# Reading a minibinder interface on lysyl oxidase homolog 4

The target is an SRCR domain of human lysyl oxidase homolog 4: VRLRSGAQVGEGRVEVLMNRQWGTVCDHRWNLISASVVCRQLGFGSAREALFGARLGQGLGPIHLSEVRCRGYERTLSDCPALEGSQNGCQHENDAAVRCN

The starting design is a 77-residue minibinder: SRLARRRYRRFKRQLRLARRIIEENPVSDDAKRFYNQIVHAVDIYLQAIEDGAPPWDLEILFNIISDFLAYLERLLQ

Predicted structure:
Amino acid sequence: VRLRSGAQVGEGRVEVLMNRQWGTVCDHRWNLISASVVCRQLGFGSAREALFGARLGQGLGPIHLSEVRCRGYERTLSDCPALEGSQNGCQHENDAAVRCN
Amino acid sequence: SRLARRRYRRFKRQLRLARRIIEENPVSDDAKRFYNQIVHAVDIYLQAIEDGAPPWDLEILFNIISDFLAYLERLLQ
């Protein structure tokens, strides 16, 4: 996982590497628990914000994950329950982002 | 999971106090959004309790939500 287009370390649009491509995560059902899994995976502790609506910019790759519903204790974002691909009308205007501690 | 249910009730109490502060004071939109996201996170905690999550997983969630509430309290001071 990586964070892109943040103003500082520990914030950015969430991108995951799947099928040899970096892609984005849909903000539908995006929340602080799922954002915290991303932040912890990257070594930043818990999240301070779950951001929506491509607040930190739209990505260019595929939308890899939709309806991410992390339980909070997963080691990686990819271990969270989720749908693969763009689902339910999700587009890059719905790219999820985080601000970590 | 008697401990986890006690912790859940404590989180709900903290959210009620925070809501009152938000209703009685001019606070930023960021603080209001963060409060609402914590409400949702606490609902996830309850769901994990009802789903029978093991104590180790509930402890991770407890620590995460405790961090959210600590930060919210700083935002509201």

The binder's second and third helices lie across a target helix bearing Leu32 and Ile33. Around this hydrophobic patch, the target presents charged strand residues, including Arg48 and Glu49, and a loop running through Arg71, Gly72 and Tyr73.

Every structure and every effect on binding described here is computed, not measured. Each variant is built on the running best, initially the starting design, and only mutations that rank higher are kept.

## 1. What does D67Y do?

Binder Asp67, in the third helix, only grazes target Ser46. With tyrosine there, the variant ranks far lower. It cannot be placed reliably on the target, so the cause is uncertain, though the ring may be too bulky.

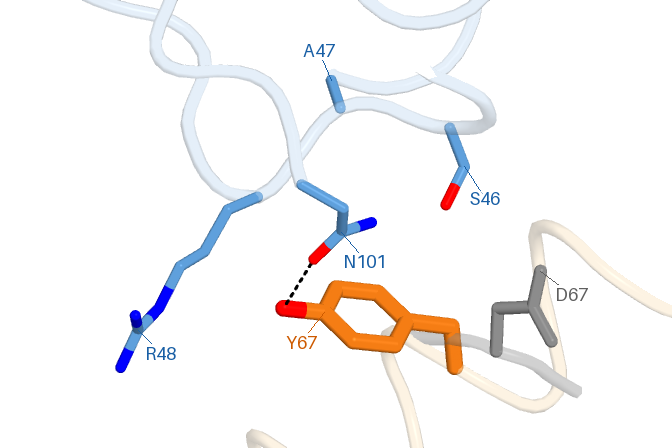
D67Y, with the old side chain gray, the new one orange, and target Ser46, Ala47, Arg48 and Asn101 blue. These views use one predicted model apiece and draw its polar contacts as dashes; the text counts only contacts that most of the models share.

## 2. How does A41I fare?

Binder Ala41, in the second helix, rests against target Ile33. The mutation is predicted to be deleterious. Isoleucine keeps that contact, but the binder shifts, and its Ile44 moves from target Ile33 to Arg71. The branched side chain probably needs more room than is available.

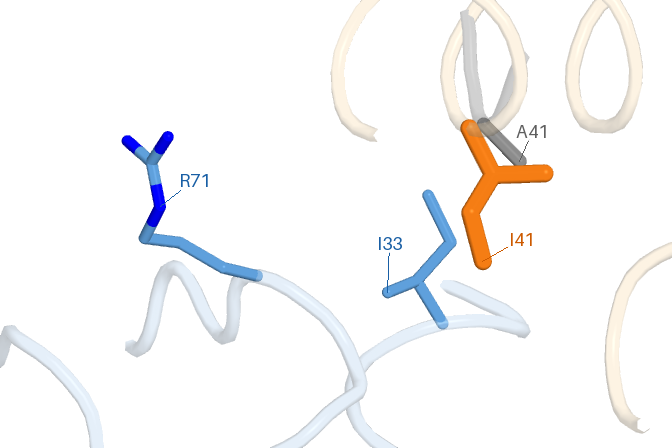
A41I beside target Ile33 and Arg71, with the old binder laid onto the new pose.

## 3. What comes of I38W/F68Y?

Binder Ile38 brushes target Leu32, while binder Phe68 packs against it. The double mutant is a poorer predicted binder, with no dependable pose. Added bulk or a buried hydroxyl could be responsible, but the mutations' effects cannot be separated.

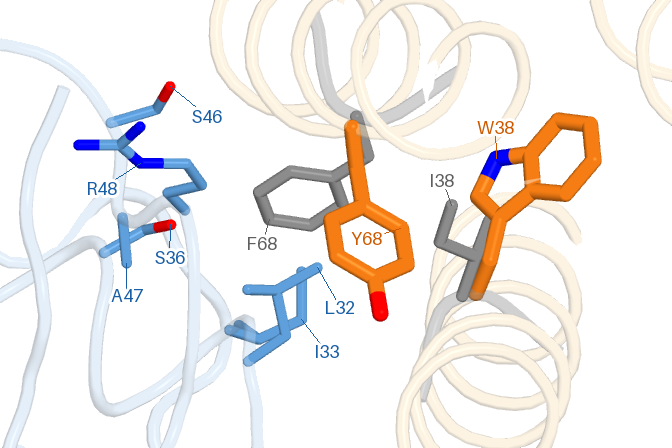
I38W/F68Y near target Leu32, Ile33, Ser36 and Arg48.

## 4. What happens with F34N?

Binder Phe34 lies against target Leu32 and Arg48. Swapping it for a small amide is predicted to be neutral. Asparagine hydrogen-bonds to the backbone of target Arg48, and binder Phe68 gains contact with target Ile33, which may offset the lost packing.

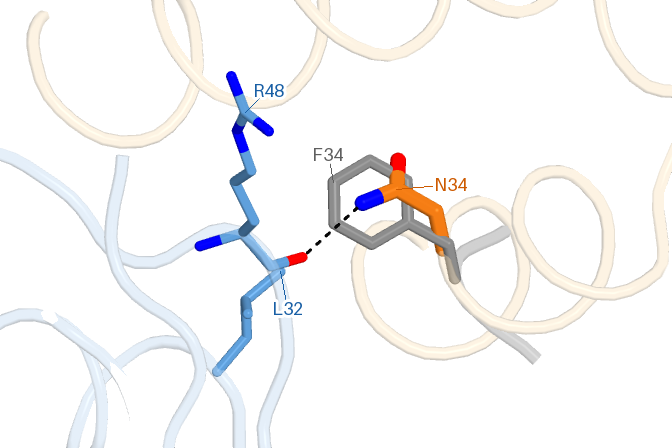
F34N with target Leu32 and Arg48.

## 5. Where does F68L rank?

Leucine replaces binder Phe68, whose ring meets target Leu32. The variant ranks lower. Leucine still reaches that residue, but binder Gln37 loses its hydrogen bond to the backbone of target Ala50, suggesting that the effect spreads to the neighbouring helix.

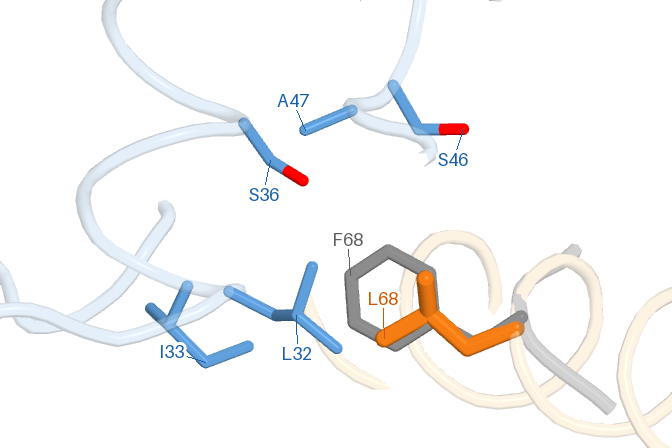
F68L among target Leu32, Ile33, Ser36, Ser46 and Ala47.

## 6. Does D57M matter?

Binder Asp57, early in the third helix, sits against target Tyr73. With methionine, predicted affinity is essentially unchanged. The same contact persists, so a longer, greasier side chain apparently adds little.

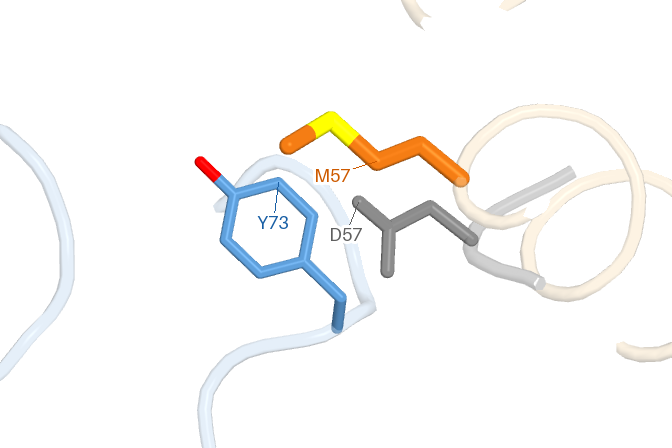
D57M next to target Tyr73.

## 7. What is the effect of L61E?

Binder Leu61 makes a hydrophobic contact with target Ile33. The modelled interface deteriorates sharply with glutamate, and no reliable pose emerges. A likely reason is the cost of stripping water from a carboxylate against a nonpolar surface.

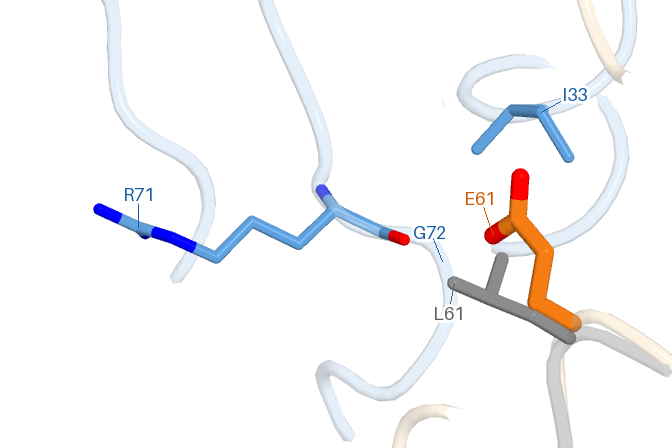
L61E laid onto the earlier design's pose, near target Ile33, Arg71 and Gly72.

## 8. How does L61I/D67N compare?

These conservative mutations alter binder Leu61, on target Ile33, and binder Asp67, just within reach of target Ser46. Predicted affinity is lower. Binder Ile61 now leans on target Tyr73, while Asn67 stays as marginal as the aspartate. Losing the leucine's fit may matter, but neither mutation is tested alone.

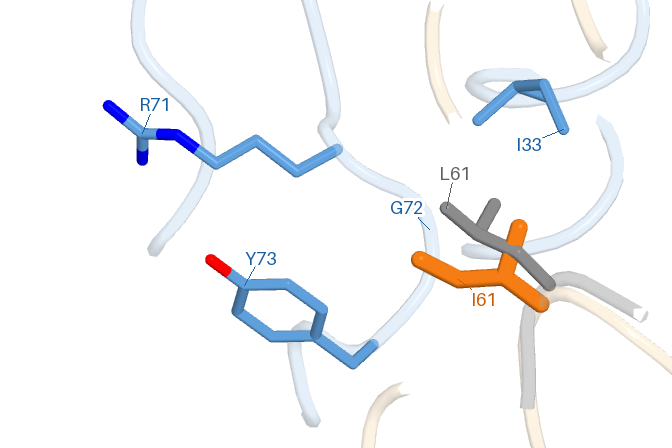
L61I with target Ile33, Arg71, Gly72 and Tyr73.

## 9. What does A41W change?

The largest side chain replaces the methyl group of binder Ala41, which faces target Ile33. This variant ranks far lower and has no trustworthy placement. The indole probably keeps the helix from approaching the target.

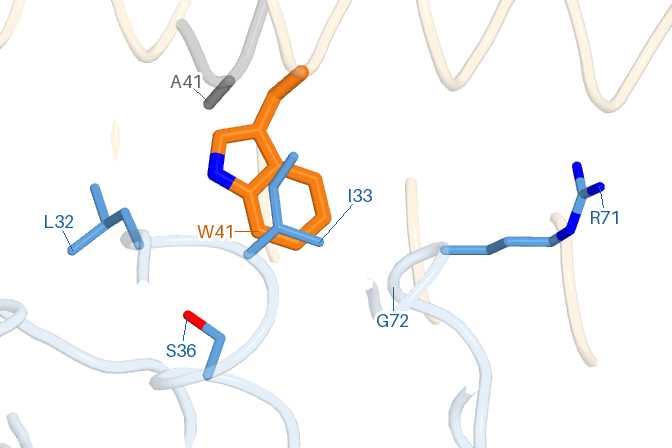
A41W amid target Leu32, Ile33, Ser36, Arg71 and Gly72.

## 10. How does the interface respond to Q37Y?

Binder Gln37 touches target Leu32 and hydrogen-bonds to the backbone of target Ala50. The modelled interface deteriorates. Tyrosine preserves the packing but not the bond, and binder Leu61 slips off target Ile33. A flexible amide seems better suited to this exposed backbone than a rigid ring.

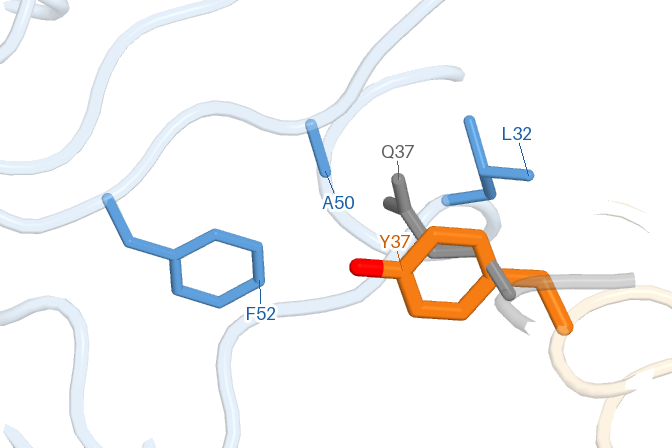
Q37Y beside target Leu32, Ala50 and Phe52.

## 11. What follows from R33Y?

Binder Arg33 lies near another positive charge, target Arg55. The variant ranks about the same. Tyrosine removes that pairing but only skims target Ala50 and Phe52. Binder Gln37 also switches backbone partners and binder Leu61 leaves target Ile33, so gains and losses may cancel.

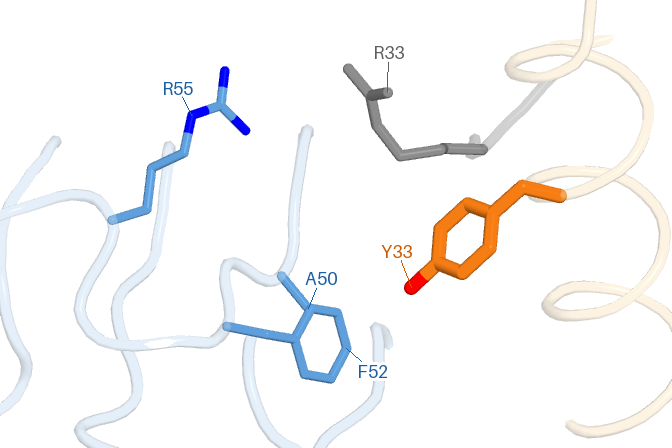
R33Y near target Ala50, Phe52 and Arg55.

## 12. What about F68I?

A branched aliphatic side chain replaces the ring of binder Phe68 on target Leu32. The result is a poorer predicted binder. Isoleucine touches the same residue, so the contacts do not explain the drop.

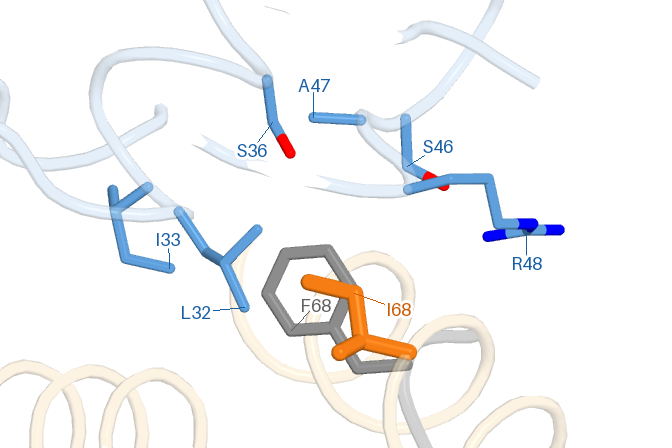
F68I with target Leu32, Ile33, Ser36 and Arg48.

## 13. How does A41L turn out?

Leucine takes the place of binder Ala41 against target Ile33. It is predicted to be strongly deleterious, leaving no credible pose. Isoleucine, tryptophan and leucine all rank below alanine, which points to a size limit that hydrophobicity cannot overcome.

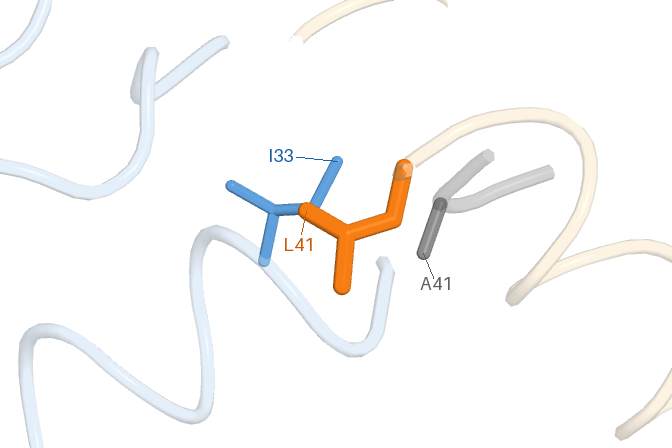
A41L and target Ile33.

## 14. Does I64V make a difference?

Binder Ile64 packs against target Gly72. Trimming it to valine is predicted to be neutral, so the starting design remains the running best. Valine lightly touches target Ile33, Ser36 and Arg40, while binder Leu61 moves from target Ile33 to Gly72 and Tyr73, perhaps compensating. Binder Gln37 loses its hydrogen bond too, so that loss need not lower the ranking.

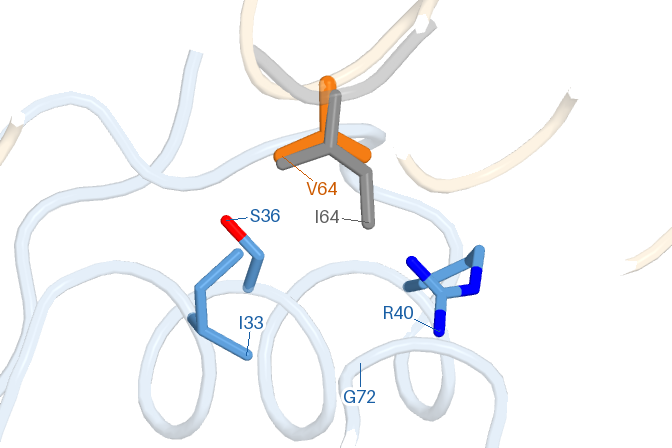
I64V near target Ile33, Ser36, Arg40 and Gly72.

## 15. What does D30E/F34V do?

Binder Asp30 sits near the like-charged target Glu49, and binder Phe34 covers target Leu32 and Arg48. The variant ranks far higher and becomes the running best.

Binder Glu30 remains near target Glu49 but now forms a salt bridge with target Arg99. Binder Val34 packs against target Glu49, and binder Phe68 adds target Ile33 and Ser36. Glutamate's extra reach and valine's smaller size may together seat the helix better, though neither can be credited alone.

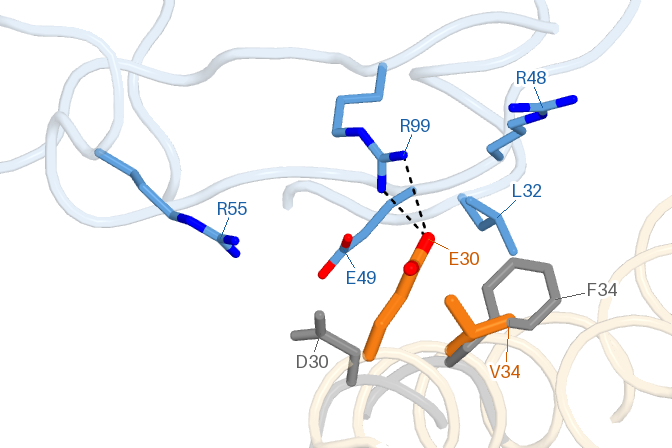
D30E/F34V with target Leu32, Arg48, Glu49, Arg55 and Arg99.

## 16. How does F68A fare?

In the running best, binder Phe68 contacts target Leu32, Ile33 and Ser36. With alanine the modelled interface improves, and the mutation is kept.

Binder Ala68 hardly reaches target Leu32, and binder Gln37 stops packing there, but binder Ile64 settles onto target Ile33 and Ser36. Removing the ring may allow a closer fit that the still bulky leucine and isoleucine do not. Those variants lack D30E/F34V, however, so context could also explain the difference.

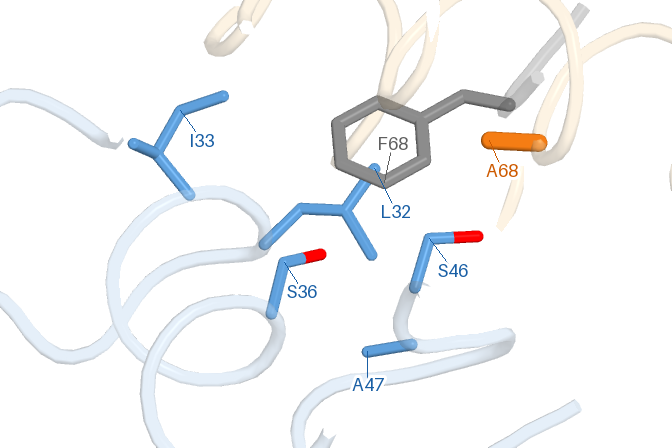
F68A among target Leu32, Ile33, Ser36, Ser46 and Ala47.

## 17. What happens with D57G?

Glycine removes the side chain of binder Asp57, which rests on target Tyr73. Predicted affinity is higher, and this variant becomes the running best.

Binder Gly57 makes little contact itself, but binder Ala53, Pro54 and Trp56 now gather around the tyrosine. Since methionine is neutral here in the starting design, the gain probably reflects extra room or backbone freedom more than the loss of charge.

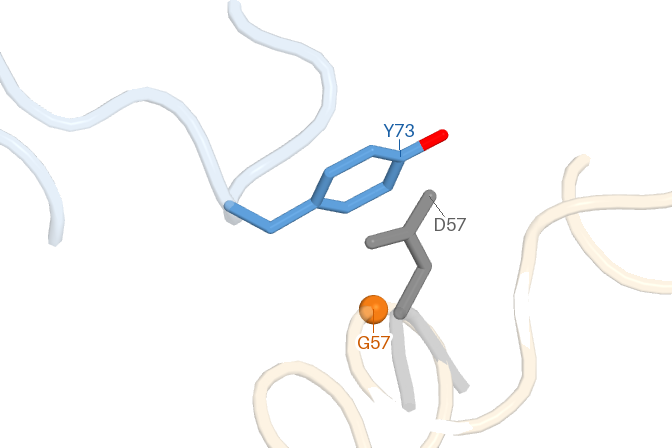
D57G next to target Tyr73.

## What does this target want from a binder?

The best design overall carries D30E/F34V/D57G/F68A, ranks far higher than the start and has a confidently predicted interface: SRLARRRYRRFKRQLRLARRIIEENPVSDEAKRVYNQIVHAVDIYLQAIEDGAPPWGLEILFNIISDALAYLERLLQ

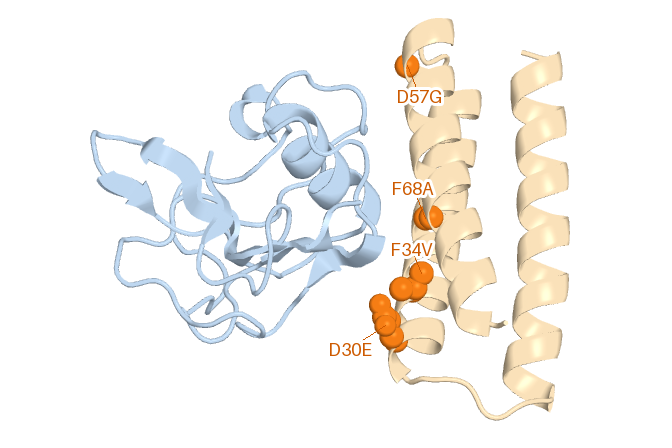
The final complex, with the target pale blue, the binder pale orange and side chains that differ from the start as orange spheres.

The predictions favor a snug hydrophobic centre on target Ile33, made of a small Ala41 and the aliphatic Ile44, Leu61 and Ile64 of the binder. At position 64, valine is also tolerated in the starting design.

Around that centre they favor polar groups that reach a partner: binder Gln37 to the backbone of target Ala50, binder Asp67 to target Ser46, and binder Glu30, introduced together with Val34, to target Arg99. Binder Arg33 also ends up in a salt bridge with target Glu49. In this setting, minimal residues are preferred at binder positions 57 and 68, apparently letting their neighbours close in on target Tyr73 and Ile33.

The predictions argue against bulk at binder position 41, a negative charge at 61, tyrosine at 37 or 67 and, at least in the starting design, leucine or isoleucine at 68.